Designing a minibinder for a bacterial DUF1854 protein

An exposed beta strand poses a chemical problem. Its backbone offers hydrogen bonds, but water already satisfies them, so a binder must replace that water while accommodating the greasy and charged side chains nearby. The site on this bacterial DUF1854 domain-containing protein combines such a strand with a proline-rich loop.

Target sequence: MTYSPLPSPISASWYRSCEVASLHYESNAVIVDLVDDDGRKWRLRFTDIQACKVTAEECAVDIIDQLPQAAGIFVTEGSDWLKALGKGQIPFLDKSKHFVVPSYDEVVEVVAWNLEVELLDRVDELNDRRGTPADGVEVG

Starting binder, 65 residues: SLVYTLKVVFVPKGESVDQAIENAIEEYFKEGYVVEKDTILVIEDEDGNHNVYFFEISIPDYLRR

The predicted pose of the binder on its target:
């Protein structure tokens, strides 16, 4: 089993430098909000989920030690977890991918068909969500 | 906000990976998507096939030429 870094725009300077800000499961999806080294917030939307697990980083040393470089998201080849779920035996898993998201406190692993990554510009989008006060307000 | 969608192209053993990538880029562009070239990852599986992973973004019609 090997881990390959998805060359995404997420900034990671070392193997666990990103932080999971939130993780939640909703119908057939797992949403991971990740803060990268530049302080940018990213939304990883995994859809058509077959499995998900979160492991405290202290318990995930085997995964962390096998990561070939710093990156925000990895995909596996020859995944033992996928094989155990039945990949190669049941067609439902033919498109399934084993993704790994390492972070400071935990490793998130997701088996899913699809992944979308969205930049949530924390400064701009959060300010817009607050219902920015009338223009003309000076910030000291 | 820009949404990057992960795509995977399967390339059977013995077929050209470079040609499959070029064909995929061309096909997705016709559908209104731009492939982020810096995001292309090629992985050989246990059987000698290749899976090509890349991210694409949708482009507004007014930006396509």
């Amino acid at each position: 089993m090997t881990y390959s870094p998805l060359p995404s725009p997420i900034s990671a300077s070392w193997y666990r430098s990103c932080e999971v800000a939130s993780l939640h499961y909703e119908s057939n999806a797992v949403i991971v909000d990740l803060v990268d080294d530049d302080g940018r917030k990213w939304r990883l939307r995994f859809t058509d989920i077959q499995a998900c697990k979160v492991t405290a980083e202290e318990c995930a040393v085997d995964i962390i030690d096998q990561l070939p470089q710093a990156a925000g998201i990895f995909v596996t080849e020859g995944s033992d977890w996928l094989k155990a779920l039945g990949k190669g035996q049941i067609p439902f898993l033919d498109k399934s991918k084993h993704f790994v998201v390492p972070s400071y406190d935990e490793v998130v692993e997701v088996v899913a068909w699809n992944l979308e990554v969205e930049l949530l510009d924390r400064v701009d989008e959060l300010n817009d969500r607050r219902g920015t006060p009338a223009d003309g307000v000076e910030v000291g | 906000s820009l949404v990057y969608t992960l795509k995977v192209v399967f390339v059977p053993k013995g077929e050209s990976v470079d040609q499959a990538i070029e064909n995929a880029i061309e096909e997705y562009f016709k559908e209104g998507y731009v492939v982020e070239k810096d995001t292309i990852l090629v992985i050989e599986d246990e059987d000698g096939n290749h899976n090509v992973y890349f991210f694409e973004i949708s482009i507004p019609d007014y930006l396509r030429r």

The binder's first strand pairs with the target through backbone hydrogen bonds, binder Y4 to target V117 and binder L6 to target L115. Its second and third strands rest against the target's N-terminal stretch and the surface around V75, E77 and K97. All structures and effects reported here are computed, not measured. Each trial mutates the binder and is compared with the best design so far, initially the starting one.

Problem: What does T39H+F55H do, placing histidines in a loop and the third strand?

Solution: Predicted affinity is lower. T39 originally rests on target P7, and F55 on target L6, S8 and V117, but the variant cannot be placed reliably. Histidine may be too polar for the greasy surroundings of F55, though either mutation could be responsible.

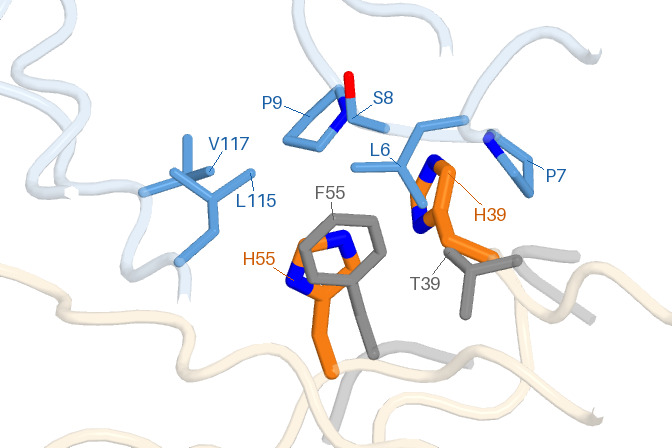
F55H and T39H near target L6, P7, S8 and V117, with old side chains gray, new ones orange and target residues blue. Here and below, any dashes link polar atoms that lie close in one sampled model; a bond that most other predictions lack is treated as absent in the text.

Problem: How does D45Y, in the second strand, fare?

Solution: It is expected to reduce affinity. D45 only grazes target E77, and the tyrosine variant has no dependable binding mode. So faint an original contact does not explain the loss.

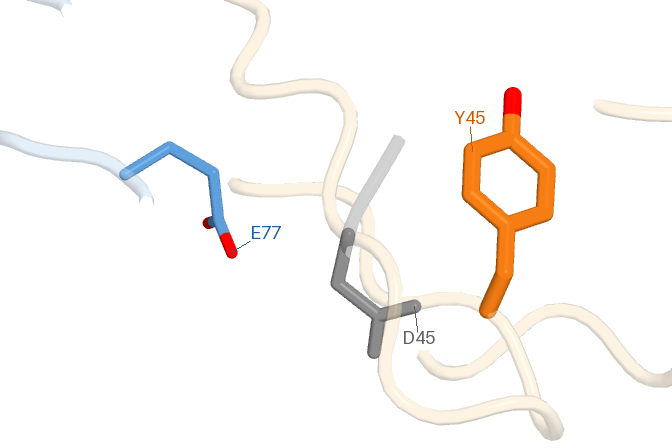
D45Y beside target E77, overlaid on the earlier pose.

Problem: What follows from shortening a first-strand side chain with L6A?

Solution: Predicted affinity falls. Binder L6 nestles among target L6, F99 and L115, and with alanine the arrangement becomes uncertain. Alanine can still make backbone hydrogen bonds, so the likely cost is lost hydrophobic packing.

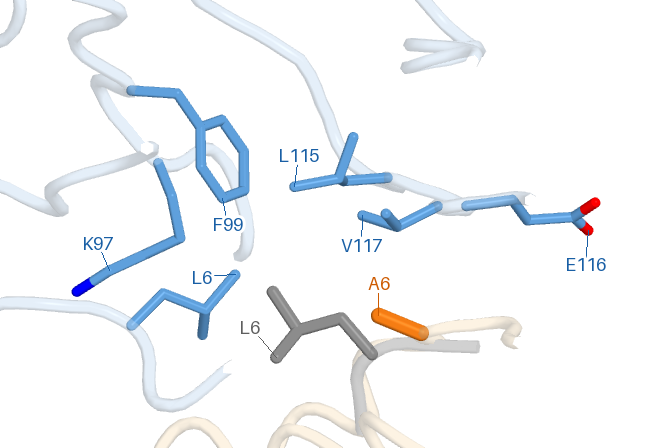
L6A among target L6, F99 and L115.

Problem: What about E44R+F55H, in the second and third strands?

Solution: The pair lowers predicted affinity. E44 skims target E77, while F55 covers target L6, S8 and V117. The variant's contacts are unresolved, and the charge reversal cannot be separated here from the more polar ring.

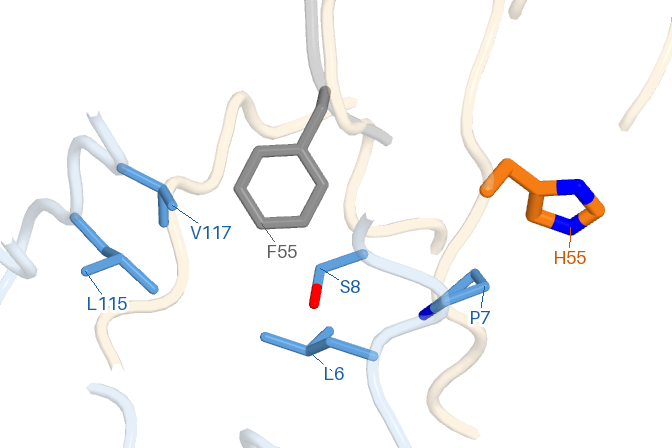
F55H near target L6, S8 and V117, overlaid on the earlier pose.

Problem: How does the first strand respond to V3Y?

Solution: Predicted affinity is lower with tyrosine. V3 lies against target E116 and E118, and the variant finds no convincing position. A compact, branched side chain may fit between those glutamates better than a large ring.

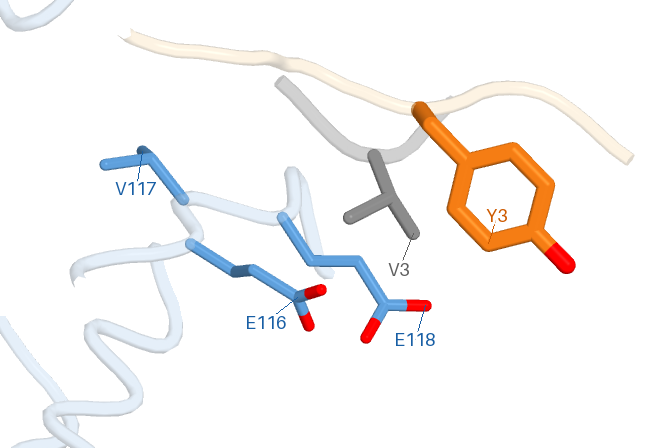
V3Y near target E116 and E118, overlaid on the earlier pose.

Problem: What happens when L6Q+I43R puts polar residues in the first two strands?

Solution: This is expected to reduce affinity. Binder L6 sits against target L6, F99 and L115, and I43 against target S4 and E77, but the new contacts cannot be trusted. Like the alanine result, this fits a need for greasy bulk at position 6, although arginine may share the blame.

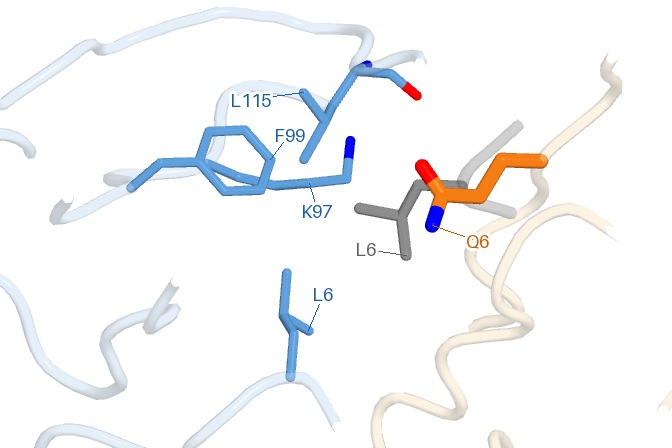
L6Q among target L6, F99 and L115, overlaid on the earlier pose.

Problem: What is the effect of two loop mutations, L2R+T39M?

Solution: Predicted affinity drops. L2 brushes target V117, E118 and L119, and T39 leans on target P7. With no clear placement for the variant, neither longer side chain can be singled out.

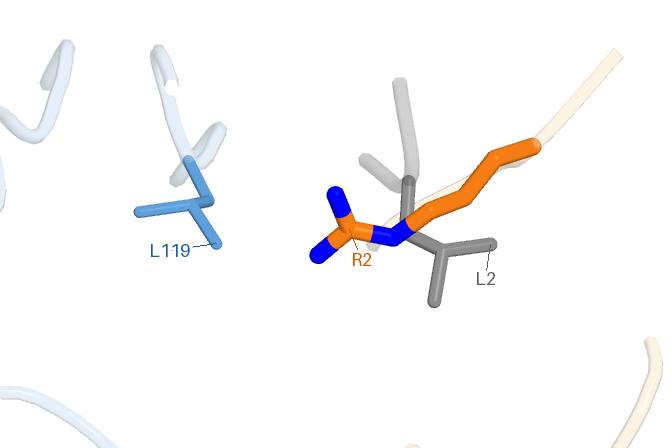
L2R beside target L119, overlaid on the earlier pose.

Problem: What does V8A+D45E+Y53S do across the three strands?

Solution: It is expected to reduce affinity. V8 contacts target K97, D45 lightly meets target E77, and Y53 spans target L6, V75 and K97. How the variant sits is unclear. Shrinking two side chains plausibly strips away packing, but no mutation is isolated.

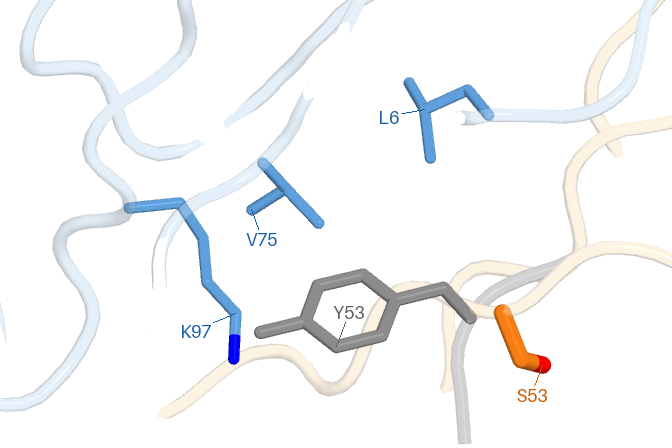
Y53S near target L6, V75 and K97.

Problem: How does the loop mutation D38M turn out?

Solution: Predicted affinity is lower. D38 has only a glancing contact with target P7, and the methionine variant lacks a well-defined complex. The contacts offer no explanation.

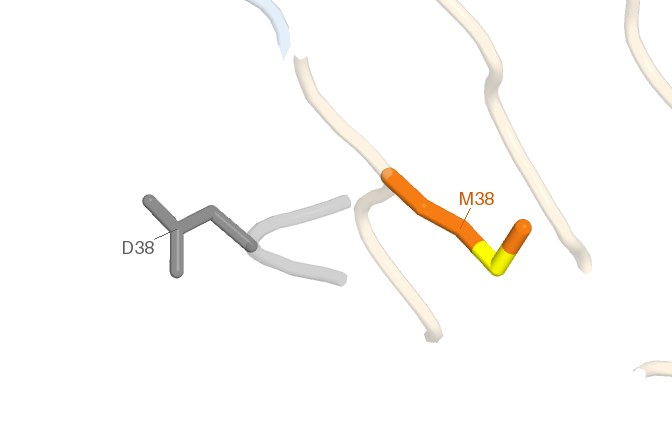
D38M overlaid on the earlier pose, with no target residue close enough to draw.

Problem: What does E44R do alone?

Solution: It is expected to reduce affinity. E44 hardly reaches target E77, and the arginine variant has no reliable fit. Repulsion from nearby target K97 is one possibility. Since this mutation suffices for a loss, the earlier E44R+F55H result cannot be pinned on histidine.

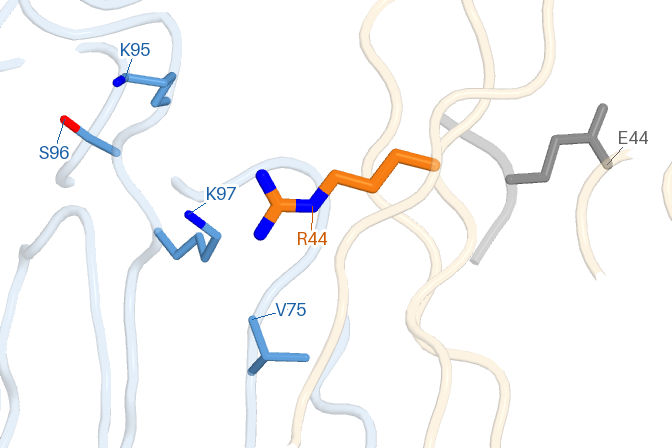
E44R near target V75, K95 and K97, overlaid on the earlier pose.

Problem: What comes of lengthening a loop acid with D38E?

Solution: Predicted affinity is much higher, and D38E is kept. Where D38 grazes target P7, E38 makes no lasting target contact. Elsewhere, binder Y53 gains a hydrogen bond to target K97, while binder V8 loses its contact with that lysine. The benefit seems indirect, perhaps through loop shape. Given the methionine result, keeping the negative charge may matter too.

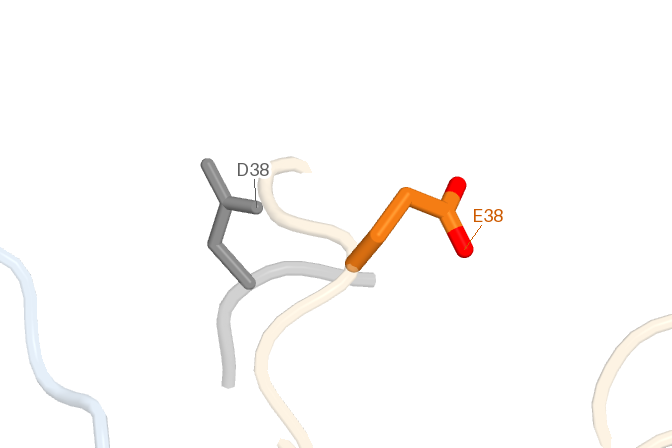
D38E, with no target residue close enough to draw.

Problem: What does Q19E+E56I do, in the first helix and third strand?

Solution: The pair is expected to enhance affinity, and both mutations carry forward. Neither position steadily contacts the target before or after. Binder V8 regains target K97, and binder F55 loses a contact with target P7. Isoleucine's preference for strands might steady the fold, but the contacts do not account for the gain.

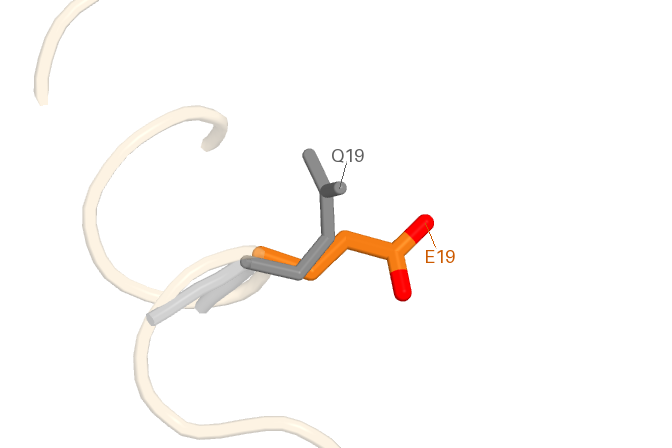
Q19E, with no target residue within drawing range.

Problem: How does Y4H+Y53F, replacing two strand tyrosines, fare?

Solution: Predicted affinity is far lower. Y4 lies on target P9, W42 and V117, while Y53 lies on target L6, V75 and K97 and hydrogen bonds to the lysine. The variant cannot be positioned with confidence. Histidine offers a smaller, more polar ring and phenylalanine lacks the hydroxyl, so either could be costly.

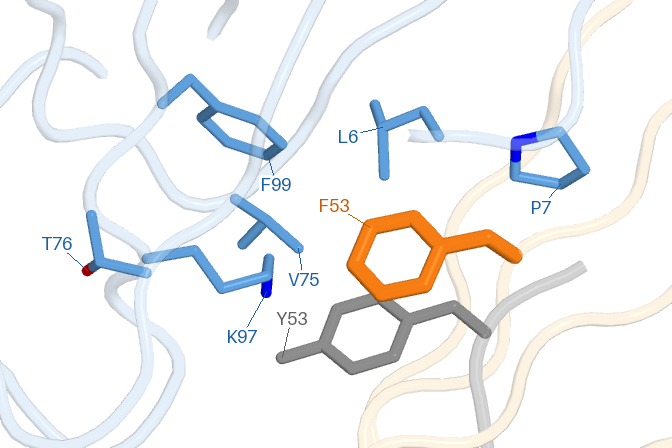
Y53F near target L6, V75 and K97.

Problem: What follows from I43N+P60E, in the second strand and second helix?

Solution: Predicted affinity rises, and both join the best design so far. I43 packs against target S4 and E77, whereas N43 hydrogen bonds to both and still rests on E77. Binder N51 and Y53 also gain hydrogen bonds to that glutamate. An amide plausibly suits this polar patch, but P60E, without steady target contact before or after, could contribute through the fold.

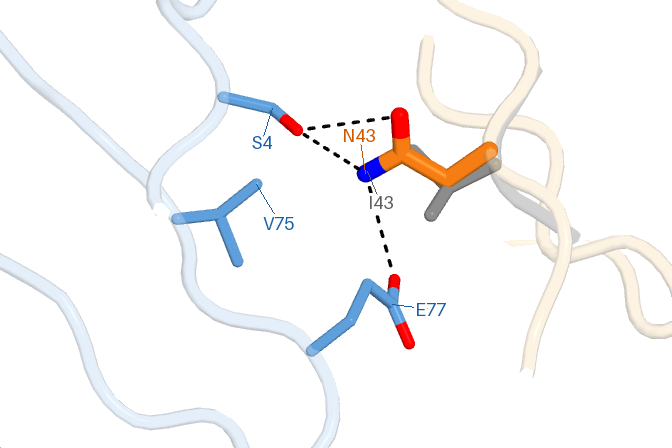
I43N near target S4, V75 and E77.

Problem: What happens with F29Y+T39Q+N43I, spread over the first helix, a loop and the second strand?

Solution: The combination is expected to enhance affinity, and all three are retained. Position 29 stays clear of the target, and Q39 meets target P7 more lightly than threonine does. Restored I43 trades hydrogen bonds for packing on target S4 and E77. Binder F55 regains target P7, while binder V8, L41 and N51 lose contacts with target K97, P7 and E77, respectively. The source of the gain is unclear, but the asparagine's hydrogen bonds appear dispensable.

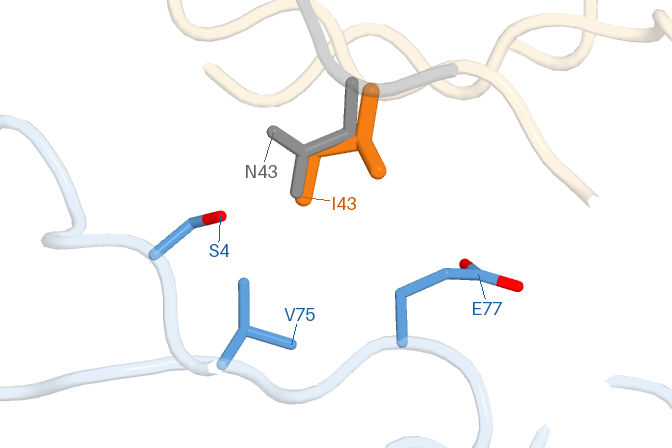
N43I near target S4, V75 and E77.

Problem: What does Y4E+Y53L do to the first and third strands?

Solution: Predicted affinity falls sharply. Y4 covers target P9 and W42, and Y53 packs and hydrogen bonds at target K97, but the variant has no trustworthy placement. Glutamate probably suits proline and tryptophan poorly, and leucine has no hydroxyl to offer lysine. Both tyrosines change together again, so their separate importance remains unknown.

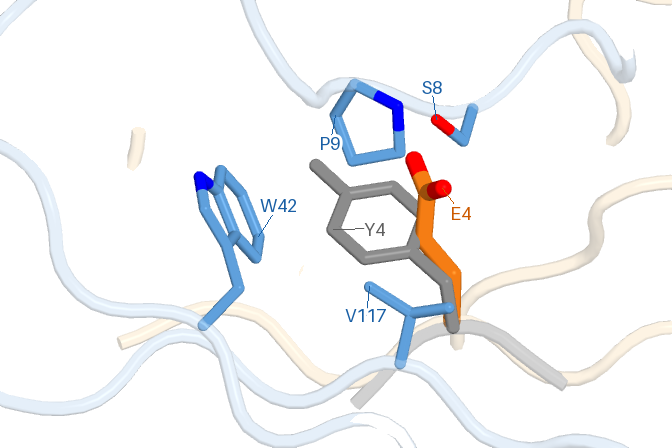
Y4E near target P9, W42 and V117, overlaid on the earlier pose.

Problem: How does the loop respond to Q39R?

Solution: Predicted affinity is about the same, so Q39 stays. Glutamine just brushes target P7, whereas arginine hydrogen bonds to the backbone of target P7 and S8 and lies against P7 and P9. Binder L41 also picks up target L6 and P7. The cost of ordering and desolvating a long, charged side chain may cancel the added contacts.

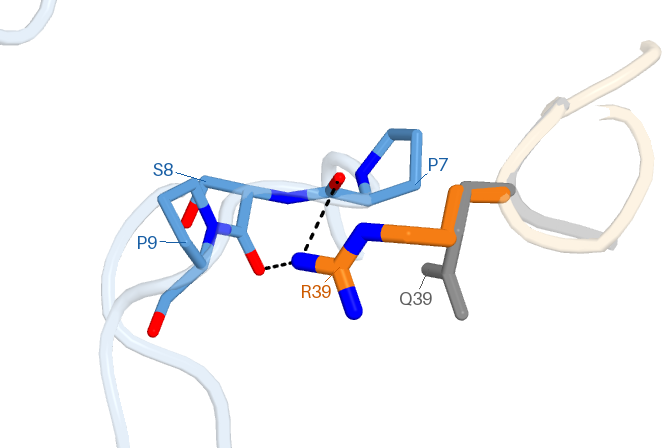
Q39R beside target P7, S8 and P9.

Problem: What is the effect of S1Y at the binder's N-terminus?

Solution: It is expected to reduce affinity. S1 rests on target E118 and hydrogen bonds to it, while tyrosine only skims target E118 and L119. Binder L41 gains a contact with target L6, which apparently does not compensate. Serine's short reach probably positions it better for the glutamate.

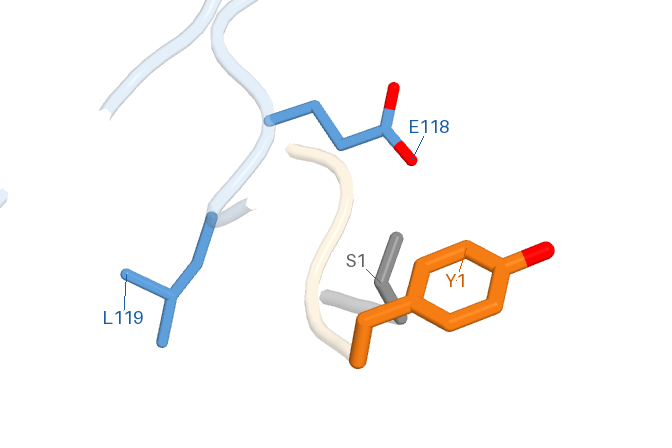
S1Y near target E118 and L119.

Problem: What does L2V+L41D do, in the N-terminal loop and second strand?

Solution: Predicted affinity is lower. V2 keeps the backbone hydrogen bond to target L119 but loses leucine's packing there. Position 41 shifts from target S4 to P7, a proline that offers aspartate no charge partner. Either change could explain the decline.

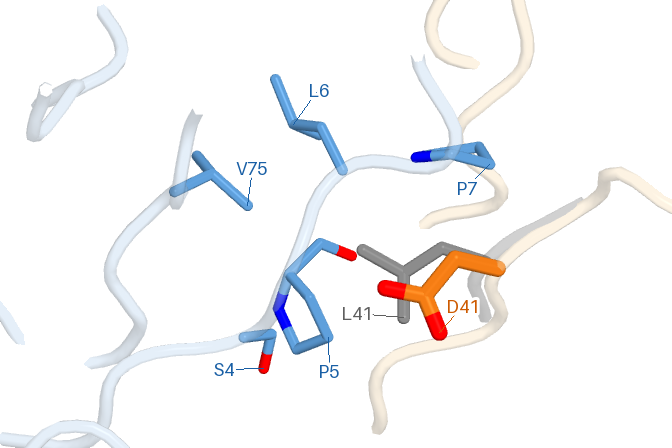
L41D near target S4, L6 and P7.

The best design overall carries Q19E+F29Y+D38E+T39Q+E56I+P60E. Its modelled interface is confident, and its predicted affinity is far higher than at the start.

Final binder: SLVYTLKVVFVPKGESVDEAIENAIEEYYKEGYVVEKEQILVIEDEDGNHNVYFFIISIEDYLRR

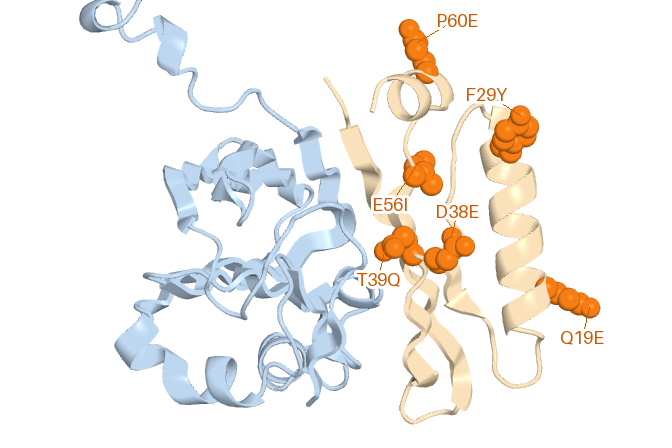
The final complex, with the target pale blue, the binder pale orange and side chains that differ from the start as orange spheres.

The predictions favor a binder that pairs with the target's strand, with binder L2, Y4 and L6 hydrogen bonding to the backbone of target L119, V117 and L115. Single mutations support a small polar residue at binder position 1 for target E118, a compact one at 3, and a substantial hydrophobic one at 6 for target L6, F99 and L115.

Combined mutations suggest, less firmly, keeping the binder's aromatics: Y4 against target P9 and W42, Y53 against V75 and K97, and F55 against L6, P7, S8 and V117. The same caution applies to the leucines at binder positions 2 and 41. Position 43 accommodates isoleucine or asparagine beside target S4 and E77.

At the margins, the predictions favor glutamate at binder position 38 and disfavor methionine there, arginine at 44 and tyrosine at 45. They also argue against shrinking the central hydrophobic side chains or assuming that extra hydrogen bonds will help. None of the retained mutations makes more than a light target contact, which suggests that the residues supporting this interface deserve as much attention as those within it.